The target was 6-pyruvoyl-tetrahydropterin synthase from Fervidicoccus fontis.

Target sequence: MSGNISLGRVNKIQVGVENISFDASHYTKSSDGKCENLHGHTFILSVEYEGNFNQESGMVFDFIELKKIIKDVIKDYDHKLILPAKDKENTRIEGEFSLSVKYLDYPAATTEYIALSIFHDIAEKLKGRIKIKLYEGMNNYVVIEGESA

Starting minibinder: NGLDVPELMATLRARVERARRESGSLKELMRAVQRIRVETIDRIPTSSASQETVLDAYAQTKSYLRKVDRRLDALEAAQ

Co-folded model of the target and the binder:
């Protein structure tokens, strides 16, 4: 009776890299107004990937390669002021410091839009089902899951 | 009512191509692309279309504009 052959089969294998951090500044509009001040966070990123299992290597994806992809992407965000592109012409910041800006093609620099930007940057480099979790500080996070083509 | 992503993208591509044809300098082209970027993002409705459609519009816009930015960066580096 072969109809039960599929019972107990492995449905998927996911691999992940957790707790890769970067530091950035931003502002957002919020109901209490405090987030409208320019402020900084440590952001903490975790990435899960589901792809085809390679029987020769015994891997879904090399953890060293996955970590390298993630680190290459977050380099564009690390130690940056993150702004929506619409704010480029209306923002002036001057001082005795260096300024490096990451512009987002989104209407705001909320954690959700930062996470969406990172998700799509990873999806350019990694094909398959991708889930990310992005912490803003210790307690607040966004999860984005989707398929890259 | 709603958001027509294929039409949005067709308009975006046409505006960038027109800017490439009509700009007299790389700096002028870069300013035109910035204006087009802001206006395109601002056109994407946040409340009158489905979440999936809105997020798809942002994703396609970002993907296309990244290609445009890479081309502009290459032209700037060649100067």
């Amino acid at each position: 009776m072969s109809g039960n052959i599929s019972l107990g089969r492995v449905n998927k294998i996911q691999v992940g890299v957790e707790n890769i951090s970067f530091d950035a500044s931003h502002y957002t509009k919020s109901s209490d107004g405090k987030c409208e001040n320019l402020h900084g966070h440590t952001f903490i990123l975790s990435v899960e990937y589901e792809g085809n299992f390679n029987q020769e290597s015994g891997m879904v994806f090399d953890f060293i390669e996955l970590k390298k992809i993630i680190k290459d992407v977050i380099k564009d965000y690390d130690h940056k002021l993150i702004l929506p592109a619409k704010d480029k012409e209306n923002t002036r910041i001057e001082g005795e410091f260096s300024l490096s800006v990451k512009y987002l093609d989104y209407p705001a620099a909320t954690t959700e839009y930062i996470a969406l930007s990172i998700f799509h940057d990873i999806a350019e480099k990694l094909k398959g089902r991708i889930k990310i979790k992005l912490y803003e500080g210790m307690n607040n996070y966004v999860v984005i899951e989707g398929e890259s083509a | 009512n709603g958001l027509d992503v294929p039409e949005l993208m067709a308009t975006l591509r046409a505006r960038v191509e027109r800017a490439r044809r009509e700009s007299g300098s790389l700096k002028e082209l870069m300013r035109a692309v910035q204006r087009i970027r802001v206006e395109t993002i601002d056109r994407i409705p946040t409340s009158s279309a489905s979440q999936e459609t809105v997020l798809d519009a942002y994703a396609q816009t970002k993907s296309y504009l990244r290609k445009v930015d890479r081309r502009l960066d290459a032209l700037e580096a060649a100067q």

All structures and binding effects described here were computed, and none was measured.

We looked first at tyrosine 58 to isoleucine, in the binder's third helix, and the prediction was much weaker binding. The tyrosine had rested against the target's Tyr106, Pro107 and Tyr113, whereas the variant could not be placed reliably. A short, branched side chain probably could not cover those rings as an aromatic one did. The starting design remained the parent.

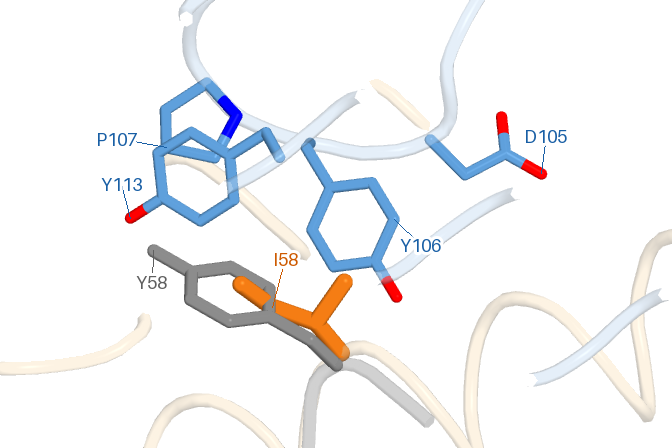
Tyrosine 58 to isoleucine, overlaid on the parent's pose, with the old side chain gray, the new one orange, and target Asp105, Tyr106, Pro107 and Tyr113 blue. These views use one predicted model apiece and draw its polar contacts as dashes; the discussion ignores those that don't recur across predictions.

Relative to the parent, arginine 37 to isoleucine greatly weakened the predicted association. From the second helix, the arginine had touched target Ala85 and formed a salt bridge with target Asp105. The variant had no dependable pose and was dropped, and the lost charge pair was a likely cause.

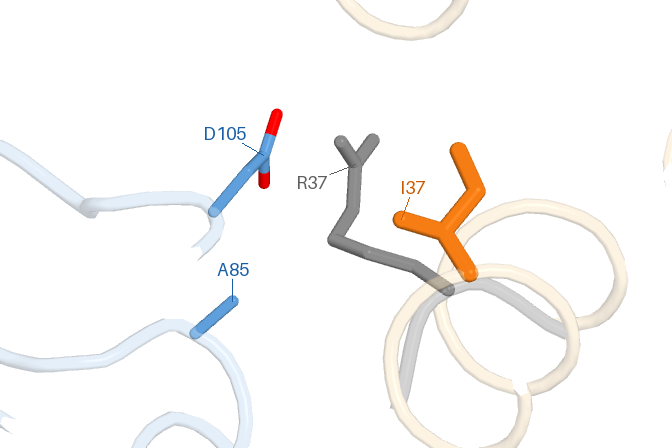
Arginine 37 to isoleucine, overlaid on the parent's pose near target Ala85 and Asp105.

The mutations isoleucine 41 to leucine, leucine 55 to valine and leucine 65 to tyrosine severely compromised predicted affinity. Binder Ile41, in the second helix, had lain across target Asp105, Tyr106 and Pro107, while the third-helix leucines only grazed target Leu116 and Asp105, respectively. With simultaneous changes and an uncertain pose, no single mutation could be blamed.

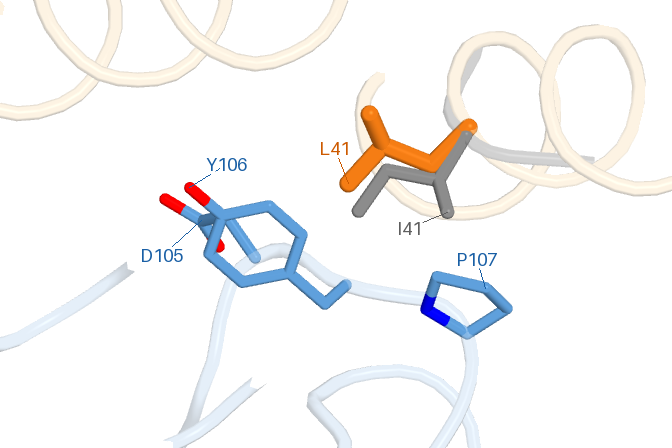
Isoleucine 41 to leucine, overlaid on the parent's pose near target Asp105, Tyr106 and Pro107.

It was lysine 62 to methionine that came next, and modelled binding worsened. This third-helix lysine had contacted the target's Tyr106, Ser117 and His120 and paired with its Asp121. No clear pose emerged for the variant. Methionine offered similar length without the charge, suggesting that the polar tip mattered.

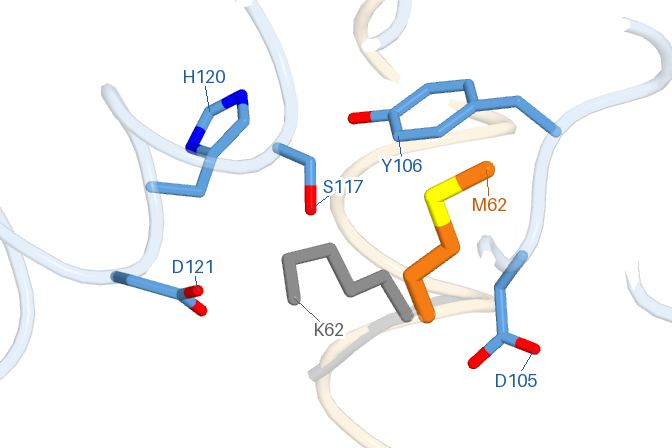
Lysine 62 to methionine, overlaid on the parent's pose near target Tyr106, Ser117, His120 and Asp121.

Consider isoleucine 41 to valine, leucine 55 to serine and alanine 59 to leucine, which together made predicted binding far worse. Valine may have fallen short of the target loop around Tyr106, and leucine may have crowded target His120, where the third-helix alanine had sat. Serine removed a hydrophobic group near target Leu116. Without a trustworthy pose, the cause stayed open.

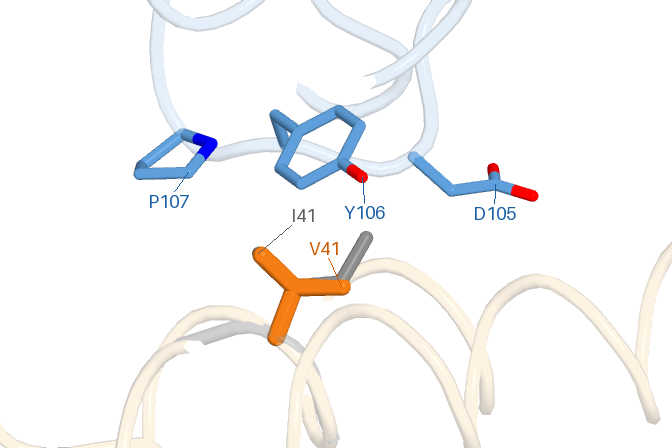
Isoleucine 41 to valine, overlaid on the parent's pose near target Asp105, Tyr106 and Pro107.

We then looked at valine 38 to serine, isoleucine 41 to methionine and lysine 62 to glutamate, and the predicted call was sharply reduced binding. The valine, in the second helix, had leaned on target Lys86. The variant's placement was unresolved, but glutamate plausibly repelled target Asp121, and the other mutations may have disturbed packing.

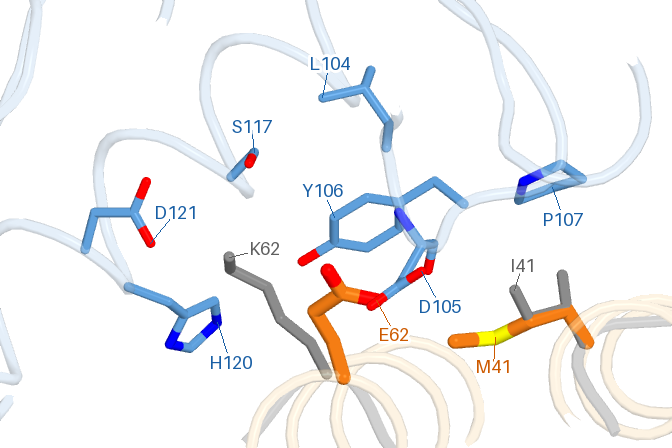
Lysine 62 to glutamate and isoleucine 41 to methionine, overlaid on the parent's pose near target Tyr106, Pro107 and Asp121.

Relative to the parent, tyrosine 58 to methionine weakened the computed association. Again no convincing pose appeared, although the loss was smaller than with isoleucine. Flexible methionine perhaps replaced part of the ring's contact with target Tyr106, Pro107 and Tyr113.

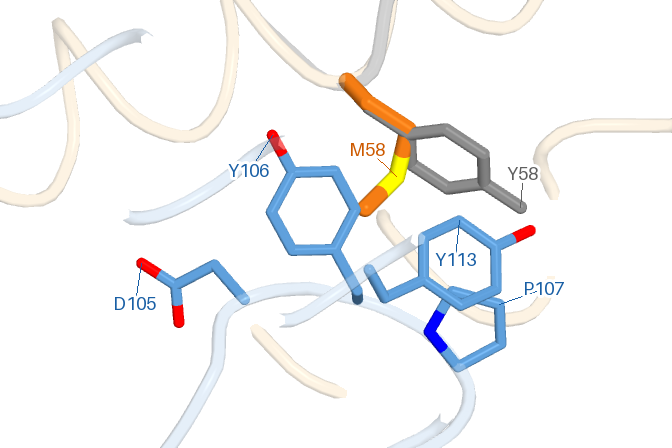
Tyrosine 58 to methionine, overlaid on the parent's pose near target Tyr106, Pro107 and Tyr113.

The isoleucine 41 to aspartate mutation badly compromised predicted affinity and left the pose uncertain. Here position 41 changed alone. Aspartate presumably gave up hydrophobic contact with target Tyr106 and Pro107 while bringing a like charge toward target Asp105.

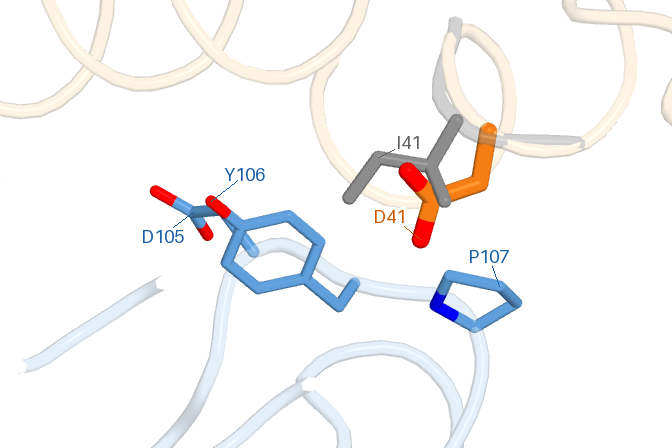
Isoleucine 41 to aspartate, overlaid on the parent's pose near target Asp105, Tyr106 and Pro107.

It was leucine 55 to tyrosine, alanine 59 to leucine and lysine 62 to glutamate that followed, and modelled binding fell steeply. The new contacts could not be established. Added bulk near target Leu116 and His120 could have contributed, as could reversing the charge that had paired with target Asp121.

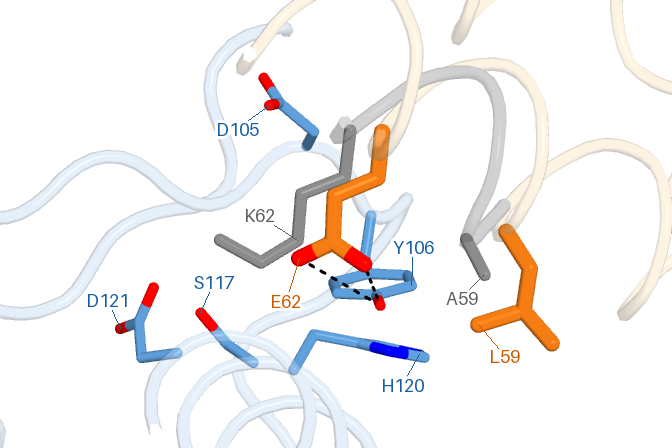
Lysine 62 to glutamate and alanine 59 to leucine, near target Ser117, His120 and Asp121.

Consider isoleucine 41 to histidine, tyrosine 58 to valine and alanine 59 to serine, which greatly worsened predicted binding. Both side chains that had covered target Tyr106 and Pro107 changed, one becoming more polar and the other smaller, while a hydroxyl was added near target His120. Lost hydrophobic packing seemed likely, though no reliable pose confirmed it.

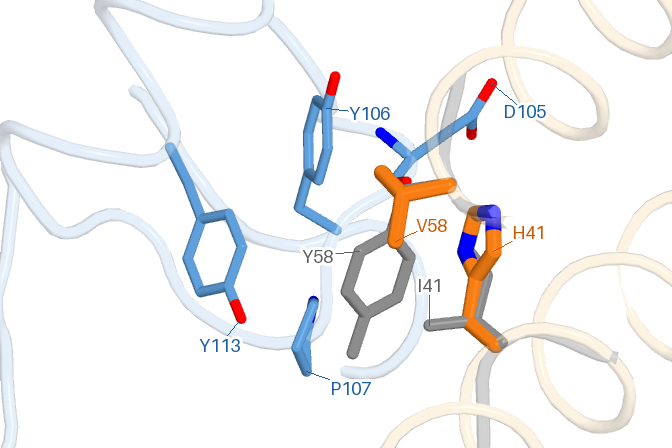
Isoleucine 41 to histidine and tyrosine 58 to valine, overlaid on the parent's pose near target Tyr106, Pro107 and Tyr113.

Still on the starting design, we looked at leucine 65 to phenylalanine, and the prediction was much stronger binding. Both residues merely brushed target Asp105, so the contacts did not explain the gain. This variant became the parent.

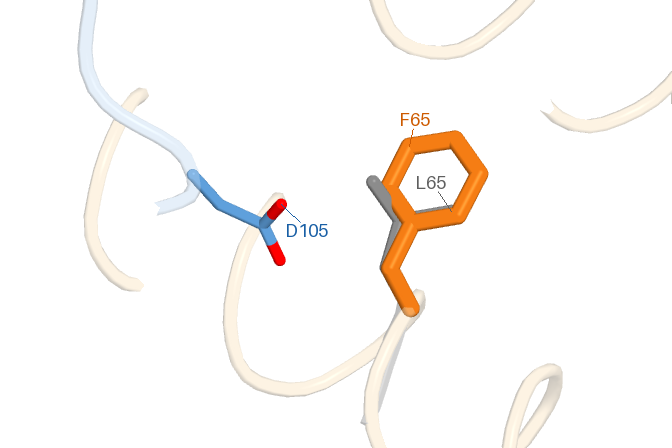
Leucine 65 to phenylalanine, near target Asp105.

Relative to that parent, proline 45 to alanine strengthened the predicted association. The proline, in the second helix, had made no lasting target contact, whereas alanine settled against target Pro107. Removing proline's backbone constraint may have let the helix fit the target loop better. The mutation was carried forward alongside binder Phe65.

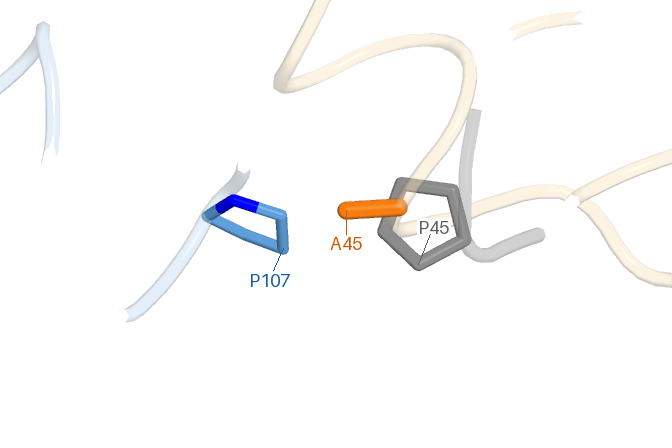
Proline 45 to alanine, near target Pro107.

The lysine 62 to histidine mutation left predicted affinity about the same. Histidine stayed against target Ser117 and His120, lost contact with target Tyr106, and exchanged the salt bridge to target Asp121 for a hydrogen bond, apparently an adequate substitute. Elsewhere, binder Arg37 and Phe65 gained packing against target Asp105, and binder Arg66 approached the like charge of target Lys102. The parent was retained.

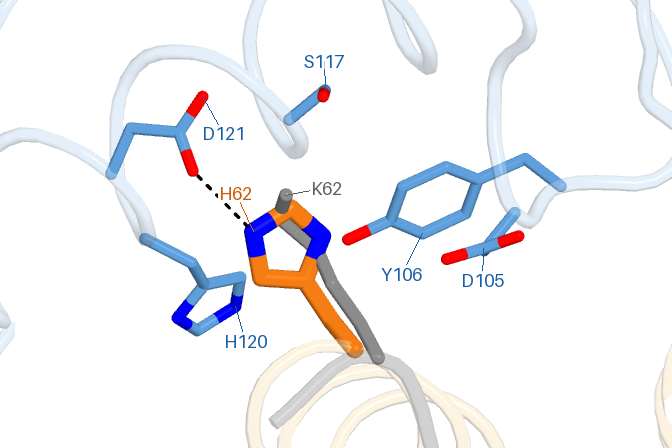
Lysine 62 to histidine, near target Tyr106, Ser117, His120 and Asp121.

It was tyrosine 58 to tryptophan that came next, and computed binding worsened. Tryptophan kept the contacts with target Tyr106, Pro107 and Tyr113. Binder Leu55 gained contact with target Leu116, but binder Ala59 left target His120 and binder Asp69 neared the similarly negative target Asp105. The larger ring may have shifted the helix unfavorably, and the variant was set aside.

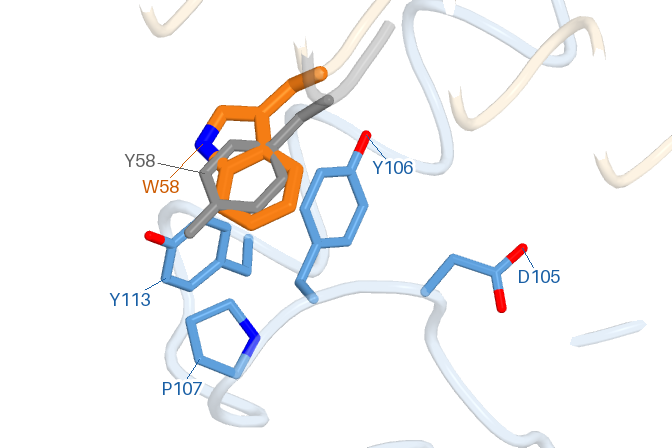
Tyrosine 58 to tryptophan, near target Tyr106, Pro107 and Tyr113.

Consider arginine 66 to glycine, which left predicted binding essentially alone. The third-helix arginine had lain against target Glu124 in a salt bridge. Glycine made no persistent contact, while binder Lys62 picked up packing against target Asp105. The bridge therefore seemed dispensable in this setting, but the parent stayed.

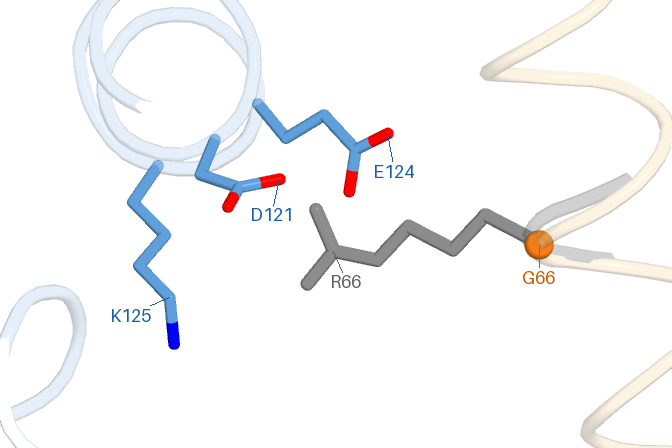
Arginine 66 to glycine, near target Asp121, Glu124 and Lys125.

We looked at glutamine 34 to serine, alanine 59 to isoleucine and phenylalanine 65 to arginine, and the predicted call was far weaker binding. The second-helix glutamine had hydrogen-bonded to the backbone of target Ala85 and rested on target Lys88, whereas serine only skimmed that lysine. Isoleucine still met target His120, and arginine gained a salt bridge to target Asp105. Binder Arg37 and Lys62 gained hydrogen bonds to the target backbone, but the latter traded packing on target Tyr106 and Ser117 for Asp105. The new polar contacts apparently did not offset the losses, though no mutation was isolated, and none was kept.

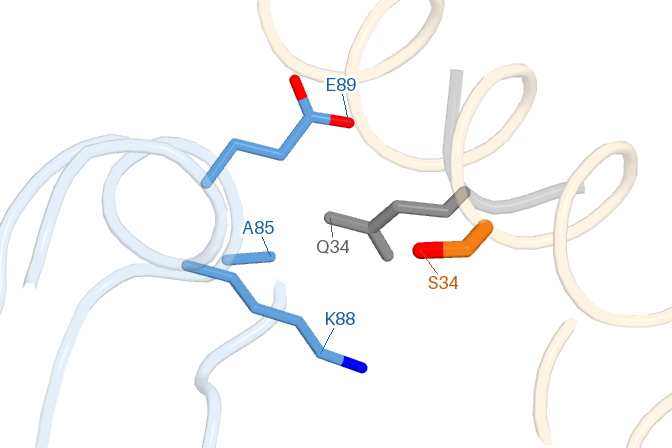
Glutamine 34 to serine, near target Ala85, Lys88 and Glu89.

Relative to the parent, valine 54 to threonine, tyrosine 58 to tryptophan and lysine 62 to histidine strengthened the predicted association. Neither residue at position 54, in the third helix, touched the target consistently. Tryptophan covered target Tyr106, Pro107 and Tyr113 and also reached its Leu116. Histidine kept the lysine's packing partners and, in place of the salt bridge, hydrogen-bonded to target Tyr106 and Asp121. Binder Phe65 settled against target Asp105, and binder Arg66 formed a salt bridge with that aspartate while nearing target Lys102. Binder Ala59 lost contact with target His120.

On this same parent, tryptophan alone had been predicted to hurt and histidine alone to change little. The two may have accommodated each other, although a contribution from threonine could not be excluded. All three mutations were kept.

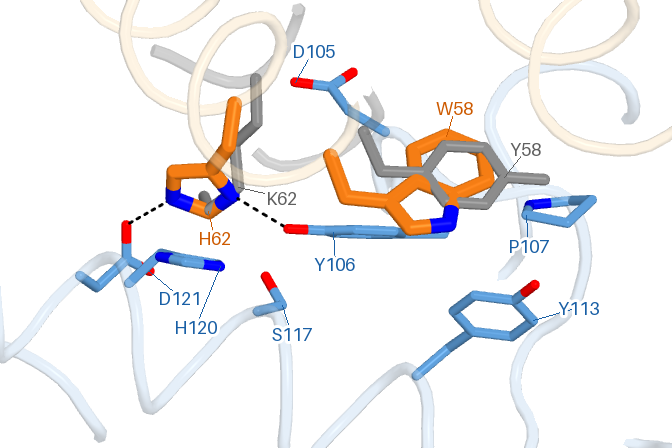
Lysine 62 to histidine and tyrosine 58 to tryptophan, near target Tyr106, Pro107, Tyr113, His120 and Asp121.

That variant, carrying Ala45, Thr54, Trp58, His62 and Phe65, was the best overall, with a confidently modelled interface and far better predicted binding than the start.

Final sequence: NGLDVPELMATLRARVERARRESGSLKELMRAVQRIRVETIDRIATSSASQETTLDAWAQTHSYFRKVDRRLDALEAAQ

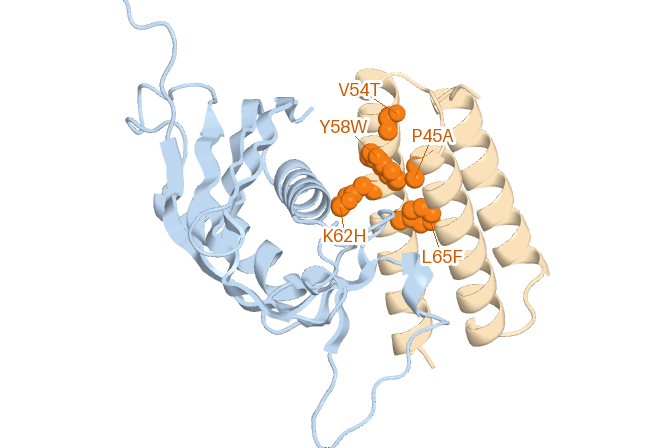
The whole final complex, with the target pale blue, the binder pale orange, and side chains that differ from the start as orange spheres.

The predictions favored a binder that covered the target loop from Asp105 to Pro107 and the neighboring helix. On the binder's second helix, that meant a positive Arg37 for target Asp105, a hydrophobic Ile41 across the loop, and alanine rather than proline at 45. On the third, it meant an aromatic ring at 58, a side chain at 62 able to donate a hydrogen bond to target Asp121, and phenylalanine at 65, for reasons the contacts left unclear. Tryptophan at 58 was favored only in company with binder His62 and Thr54. Binder Gln34 and Val38 held the target's Ala85 region but were never changed alone, and Arg66 was replaceable where tested. The predictions argued against removing the charge at 37, placing an acid at 41, using a nonaromatic residue at 58, and putting a nonpolar or, probably, an acidic one at 62.